# A nanobody against a Xanthomonas HAD family hydrolase

The surface this nanobody covers on its target, a HAD family hydrolase from Xanthomonas, runs from a helical face across a loop to a short strand. All structures and binding effects here are model predictions, and experiments might show something different.

Target sequence: MPDRVGIIGLMDYLAAQRMPRAVATSTQRPLALRKLEAADLLWRFDAVCTASDVVHPKPAPDIYLLAARTLAVDPAHCLVLEDSPTGVRAALAAGMTPIQIPDLLEPDATVRALGHRILPSLVDAQRLLEARLSG

Starting nanobody: EVQLQASGGGLVQAGGSLRLSCAASRSNVKLDYMGWYRQAPGKQRELVASIFDDGEILYPDSVKGRFAISRDNAENTVYLQMNSLKPEDTAVYYCNTWDDRGRLFWGQGTQVTVSS

Predicted starting complex, target first:
């Protein structure tokens, strides 16, 4: 969400790499736009996909597939940063690669069995991307 | 697909005024967001003003009281009135919007140069 530690640094890094960026949020469009603007995030995305834009919510893949279509990218080449198991399942159903950054609840064994990467923070996610893109 | 045309920039002395406009074309639907941003050389792009479909407006403190955003829904055009301009307002000014599919569109920038 907009006020997570490390989000601005991560977004600036991704922009420097010229990587397409989208938000896929369960929030309705009017509130989503206001929250993103207030957090200084709105201008940093190429696409905003909201609950208002899809019929089937997470864990259905619809919002992530919409984001990929909007960015004109292949879902198989998309990375998803998610805090919730529901969002992780949606990303997997879309054929994308999730990295989970848990917020309040540690993933249980069922969630960990999904096989995705789990990192403690967005700072850690940025470090992973820097190592892989620079190498 | 929405296309944005920004205009009205130029050279102006400190304390002066300019009015920027941004016209949206190829849109027959009401746009639910329009915004102005600026970017000075070597600096990050920053918000100058935004206006939402319900008329709510946001300004950063750096321009509050000096700049006013407004729009004409019949013409799909947004305006930025810039008063009491300072040299630190020198930047390329961009307008943007989101279409009904969630795609971000930026206008071409218009240069504003404020001389001391």
């Amino acid at each position: 969400m907009p006020d997570r530690v490390g989000i601005i640094g991560l977004m600036d890094y991704l922009a420097a790499q010229r990587m397409p960026r989208a938000v896929a949020t369960s929030t309705q469009r009017p509130l989503a736009l206001r929250k993103l603007e207030a957090a200084d995030l709105l201008w940093r995305f190429d696409a905003v996909c909201t609950a208002s834009d899809v019929v089937h919510p997470k864990p259905a893949p619809d919002i992530y597939l919409l984001a990929a279509r909007t960015l004109a990218v292949d879902p198989a080449h998309c990375l998803v940063l998610e805090d919730s198991p529901t969002g992780v399942r949606a990303a997997l159903a879309a054929g994308m690669t999730p990295i989970q950054i848990p917020d309040l609840l540690e993933p249980d064994a069922t969630v960990r069995a999904l096989g995705h990467r789990i990192l403690p923070s967005l700072v850690d996610a940025q470090r992973l991307l820097e190592a892989r893109l620079s190498g | 697909e929405v296309q944005l045309q920004a205009s009205g920039g130029g050279l102006v002395q400190a304390g002066g005024s300019l009015r920027l406009s941004c016209a949206a074309s190829r849109s027959n639907v009401k746009l639910d967001y329009m915004g102005w941003y600026r970017q000075a050389p070597g600096k990050q792009r920053e918000l100058v003003a935004s206006i939402f479909d319900d008329g709510e407006i946001l300004y950063p403190d750096s321009v509050k009281g000096r700049f006013a955003i407004s729009r004409d829904n019949a013409e799909n055009t947004v305006y930025l009135q810039m008063n009491s301009l300072k040299p630190e307002d020198t930047a390329v000014y961009y307008c943007n919007t989101w279409d009904d599919r969630g795609r971000l569109f930026w206008g071409q920038g218009t240069q504003v140069t404020v001389s001391s």

Numbering is sequential along each chain, not an antibody scheme. Substitutions are always in the binder, and each variant is built on and compared with the current lead. That is initially the starting design, which the model cannot place confidently on the target.

## CDR3 and CDR1

What does D100G+G102R do in CDR3?

Prediction: The pair is tolerated, with no clear change. It removes an acid and adds a base, but neither design docks convincingly, so there are no contacts to compare. The starting design remains the lead.

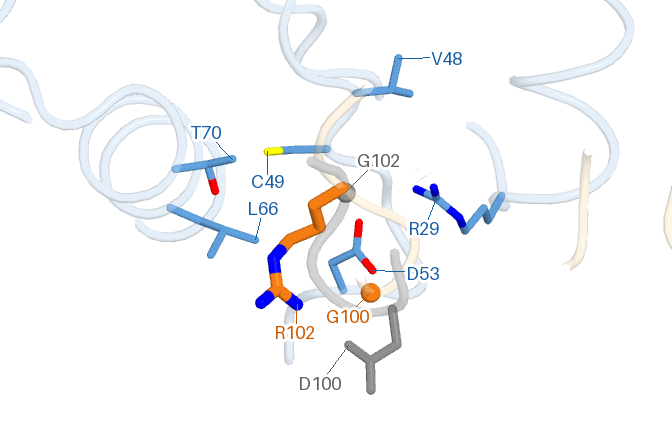
D100G+G102R near target Arg29, Val48 and Asp53, with old side chains gray, new ones orange and target residues blue. These views use one predicted model apiece and draw its polar contacts as dashes; the text goes by what most predictions agree on, which may be fewer bonds.

How does Y33H in CDR1 fare?

Prediction: Predicted affinity increases, and this becomes the current lead. A defined binding position emerges, with binder His33 hydrogen bonding to target Glu37 and resting against target Leu42. The smaller polar ring may fit more easily in this design, though tyrosine has no reliable contacts for comparison.

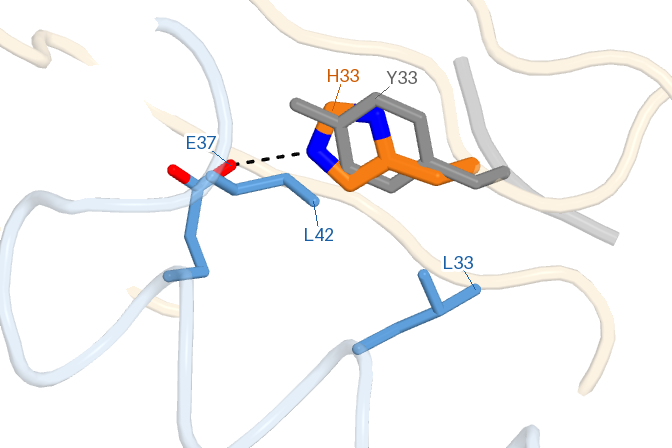
Y33H beside target Leu33, Glu37 and Leu42.

## CDR2 and the target's helical face

What follows from S50L+F52Q in CDR2?

Prediction: The variant is far less likely to bind, by the model, and is dropped. Binder Ser50 hydrogen bonds to target Glu37, while Phe52 lies against target Leu33, Arg34 and Glu37. With both hydroxyl and ring gone, no dependable arrangement remains, and either loss could be responsible.

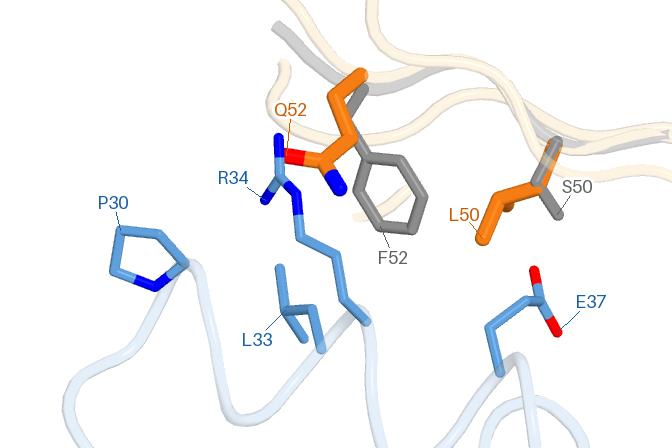
S50L+F52Q laid onto the earlier design's pose, near target Leu33, Arg34 and Glu37.

How does the complex respond to D54N+N96R, in CDR2 and CDR3?

Prediction: The pair is predicted to destabilize it greatly and is set aside. Binder Asp54 forms a salt bridge with target Arg34, which neutral asparagine cannot replace. Asn96 only grazes target Trp43, where arginine might be too bulky. The variant has no trustworthy placement to distinguish these explanations.

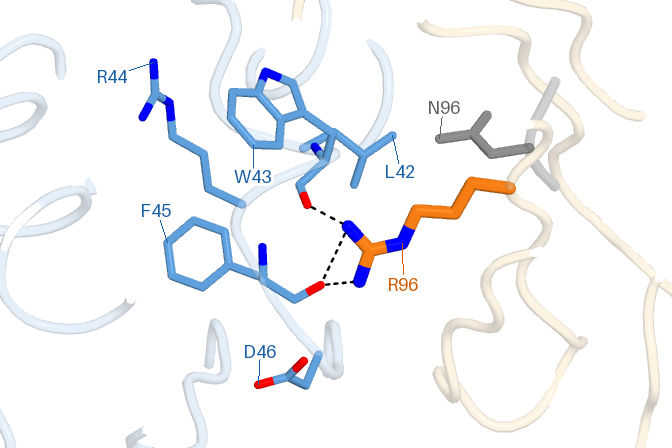
N96R near target Leu42, Trp43 and Phe45.

What about F52Y alone?

Prediction: It is predicted to be tolerated, without clear gain, so the lead keeps Phe52. Tyrosine still touches target Leu33 and Arg34 and now hydrogen bonds to Glu37. Binder His33 gains packing against that glutamate while Ser50 loses it, and binder Arg103 meets target Thr70.

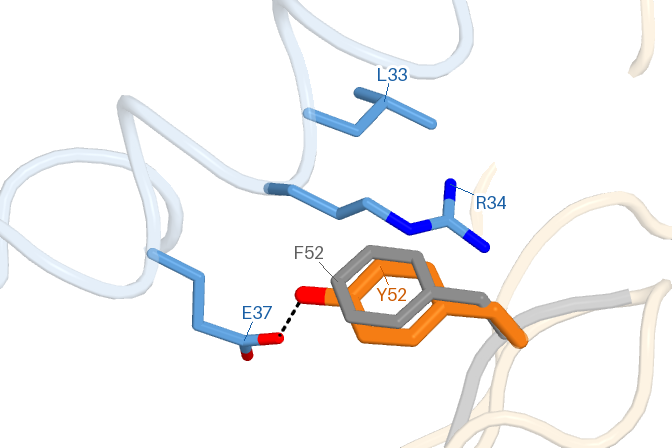
F52Y with target Leu33, Arg34 and Glu37.

## The target's loop, strand and neighboring helix

What happens with F52Y+L104N, spanning CDR2 and CDR3?

Prediction: This is predicted to stabilize the complex, and both substitutions carry forward. Binder Tyr52 again bonds to target Glu37. Leu104 only skims the target's loop, whereas Asn104 hydrogen bonds to the backbone of target Phe45, packs against Asp46 and pairs with it backbone to backbone. Since F52Y alone changes little, the gain probably comes from an amide that suits exposed backbone.

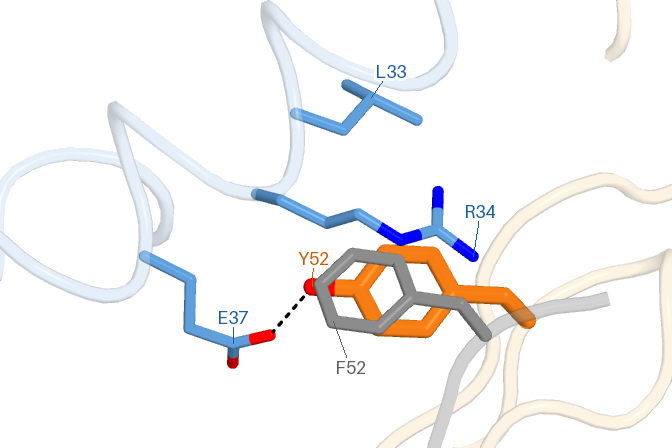
F52Y next to target Leu33, Arg34 and Glu37.

What is the effect of R101Y+R103E in CDR3?

Prediction: Predicted affinity decreases sharply, so both arginines stay. Binder position 101 makes only glancing contact either way. Arg103 rests on target Thr70, but Glu103 loses that contact and brushes target Asp46. Lost packing and like-charge repulsion are plausible causes, though neither substitution is tested alone.

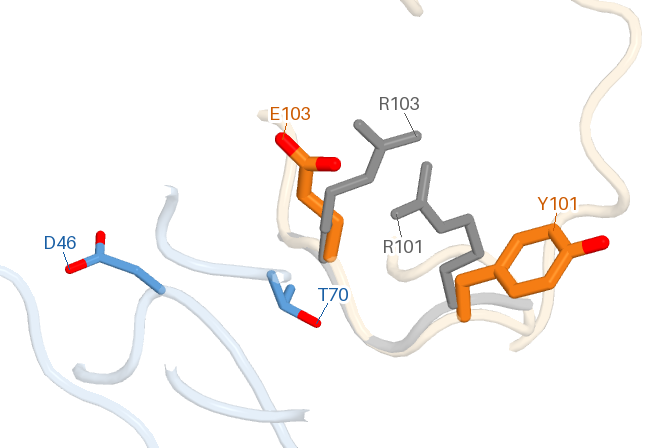
R101Y+R103E near target Asp46 and Thr70.

What does Y52V do in CDR2?

Prediction: It is predicted to be severely damaging and is not kept. Binder Tyr52 leans on target Arg34 and bonds to Glu37, while valine holds no lasting contact. Because phenylalanine performs about as well as tyrosine, the ring's reach and flat surface probably matter more than the hydroxyl.

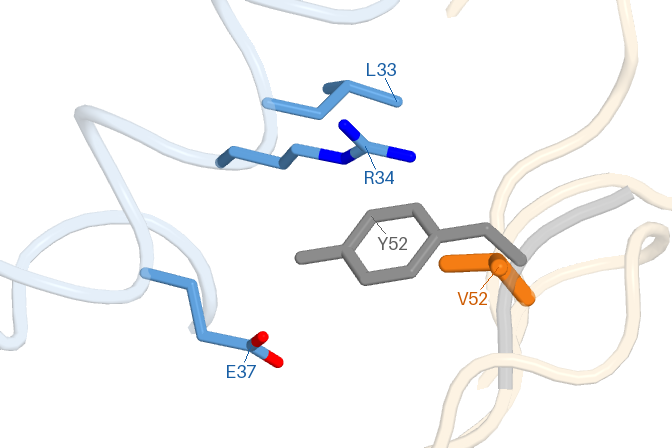
Y52V facing target Leu33, Arg34 and Glu37.

How does S50H+G102Y, in CDR2 and CDR3, compare?

Prediction: The model finds binding much less likely, and the lead stands. Binder Ser50 bonds to target Glu37, and Gly102 shares a backbone hydrogen bond with target Val48. The variant cannot be placed reliably, perhaps because a ring crowds one or both sites.

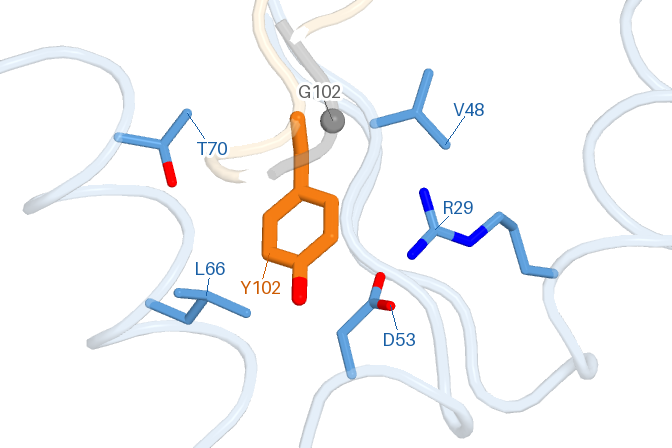
G102Y near target Arg29, Val48 and Asp53.

What comes of Y52L+N104I?

Prediction: A large destabilization is predicted, and the pair is discarded. Neither aliphatic side chain can reproduce the hydrogen bonds from binder Tyr52 to target Glu37 or from Asn104 to the target Phe45 backbone. No convincing complex emerges, and the two effects cannot be separated.

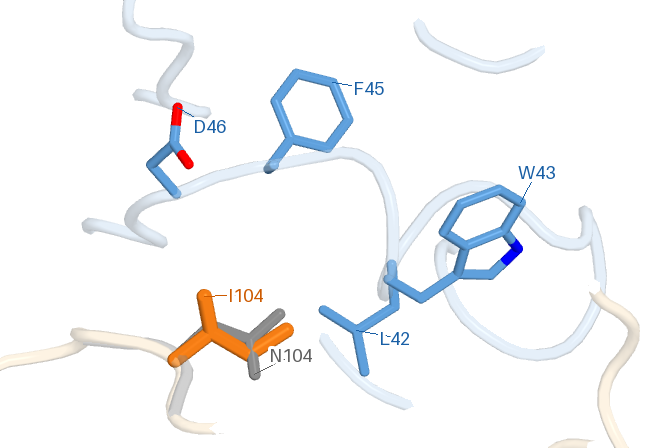
N104I by target Trp43, Phe45 and Asp46.

What does G102A do in CDR3?

Prediction: Predicted affinity falls steeply, so glycine stays. Binder Ala102 retains the backbone bond to target Val48, so the contacts do not explain the drop. The loop may need a shape or closeness that only glycine allows. The earlier tolerance of arginine here says little, since that design was already poorly placed.

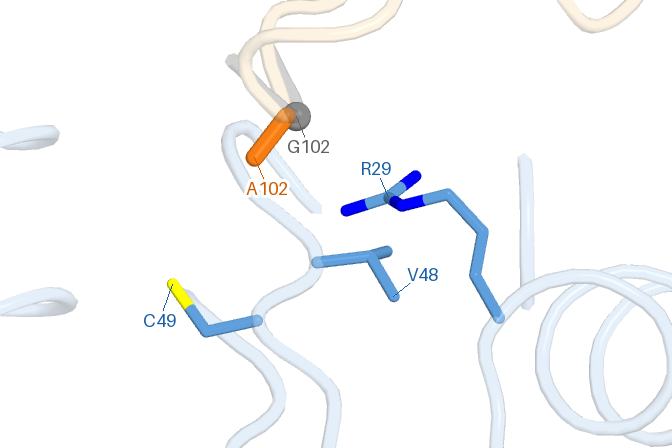
G102A alongside target Arg29, Val48 and Cys49.

How does S50H+Y52E fare in CDR2?

Prediction: It is predicted to be highly damaging and is left behind. Binder Ser50 and Tyr52 both hydrogen bond to target Glu37. The variant, which has no well-defined position, introduces bulk and a negative charge that may both be unwelcome near that acid.

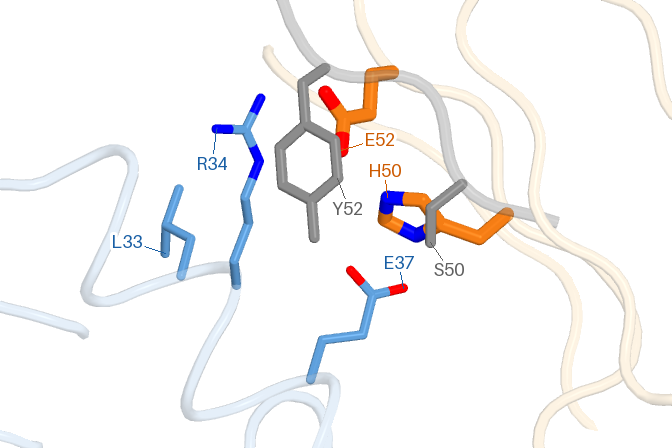
S50H+Y52E near target Leu33, Arg34 and Glu37.

## Around target Glu37 and Arg29

What results from H33Y+L58R, in CDR1 and CDR2?

Prediction: The pair is predicted to be advantageous and becomes the current lead. Binder Leu58 merely touches target Glu37, whereas Arg58 forms a salt bridge with it and bonds to the backbone of target Arg34, despite their like charges. Binder Tyr33 keeps histidine's contacts and adds packing against Glu37, as does Tyr52, although framework Tyr37 loses its bond to that glutamate. The salt bridge may contribute, but neither substitution is isolated. The preferred ring at position 33 seems to depend on its neighbors.

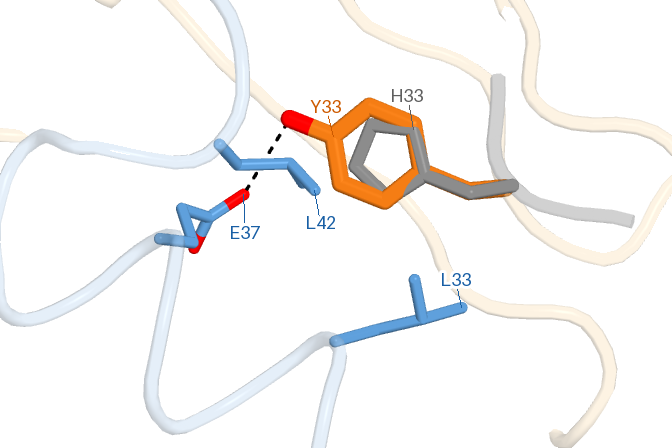
H33Y beside target Leu33, Glu37 and Leu42.

What does D99R+N104H do in CDR3?

Prediction: The pair is predicted to destabilize the complex strongly and is not adopted. Binder Asp99 hardly meets target Arg29, while Arg99 gains a hydrogen bond to it through the backbone. His104 keeps the bond to target Phe45 and touches Trp43, but loses Asn104's packing and backbone pairing with Asp46. That loss, or placing one arginine near another, could explain the result.

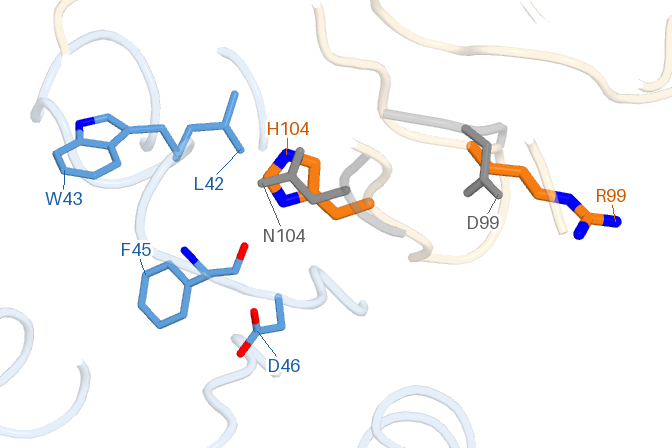
D99R+N104H with target Trp43, Phe45 and Asp46.

How about S50D+R58L in CDR2?

Prediction: Predicted affinity decreases, and the lead is unchanged. Binder Asp50 replaces a hydrogen bond to target Glu37 with a like-charge encounter, and Leu58 gives up the salt bridge. Binder Tyr33 and Tyr52 also lose contacts with the glutamate, suggesting that its partners support one another.

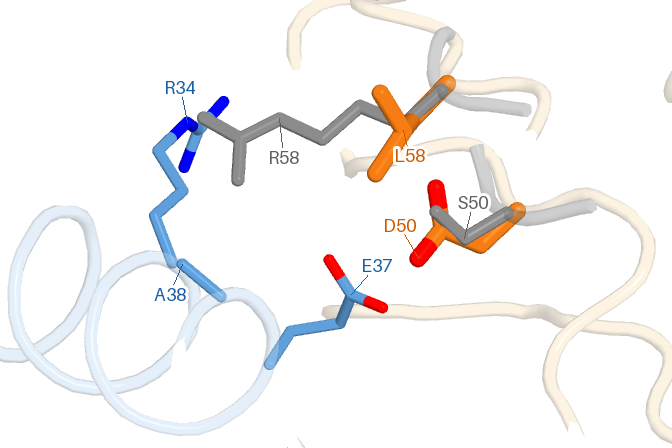
S50D+R58L near target Arg34, Glu37 and Ala38.

What is the outcome of D32V+D99T, in CDR1 and CDR3?

Prediction: The variant is more likely to bind, by the model, and takes the lead. Before and after, both binder positions only brush target Arg29, and position 32 also grazes target Leu33, so the contacts offer no explanation. Removing two acids may reduce the cost of shedding water at the interface edge.

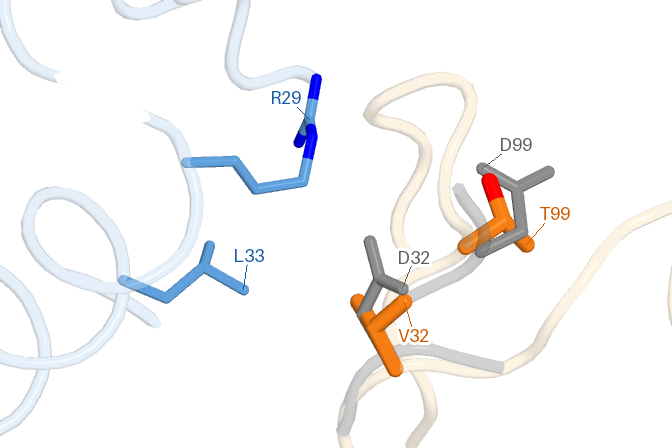
D32V+D99T near target Arg29 and Leu33.

## The whole interface

The best design overall carries D32V+F52Y+L58R+D99T+L104N, with position 33 back to tyrosine. It has a confidently modelled interface and far higher predicted affinity than the start.

Final nanobody: EVQLQASGGGLVQAGGSLRLSCAASRSNVKLVYMGWYRQAPGKQRELVASIYDDGEIRYPDSVKGRFAISRDNAENTVYLQMNSLKPEDTAVYYCNTWTDRGRNFWGQGTQVTVSS

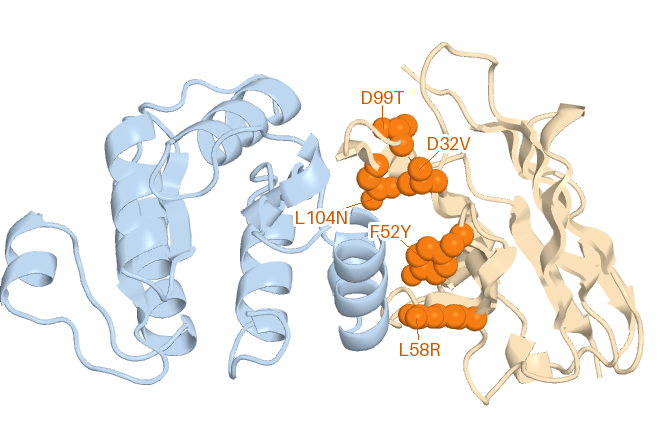
The final complex, with the target pale blue, the binder pale orange and side chains that differ from the start as orange spheres.

The predictions favor surrounding target Glu37 with hydrogen bond donors and a positive charge, supplied by binder Tyr33, Ser50, Tyr52 and Arg58. Position 52 appears to need an aromatic ring against target Arg34, whose charge is met by binder Asp54 and Glu56.

Along the target's loop and strand, the model favors backbone pairing through binder Asn104 and Gly102, with Arg103 against target Thr70. Binder Trp98 covers target Leu42 and Phe45 through Val48, and framework residues including Tyr37 and Trp106 pack around target Trp43, though no variant tests these contacts. Neutral side chains at binder positions 32 and 99 are favored together.

The clearest things to avoid, by these predictions, are a small aliphatic residue at binder position 52 and even a methyl group at 102. Paired substitutions also argue, less directly, against bulk at 50, acids near target Glu37 or Asp46, and replacing binder Asp54 or Asn104.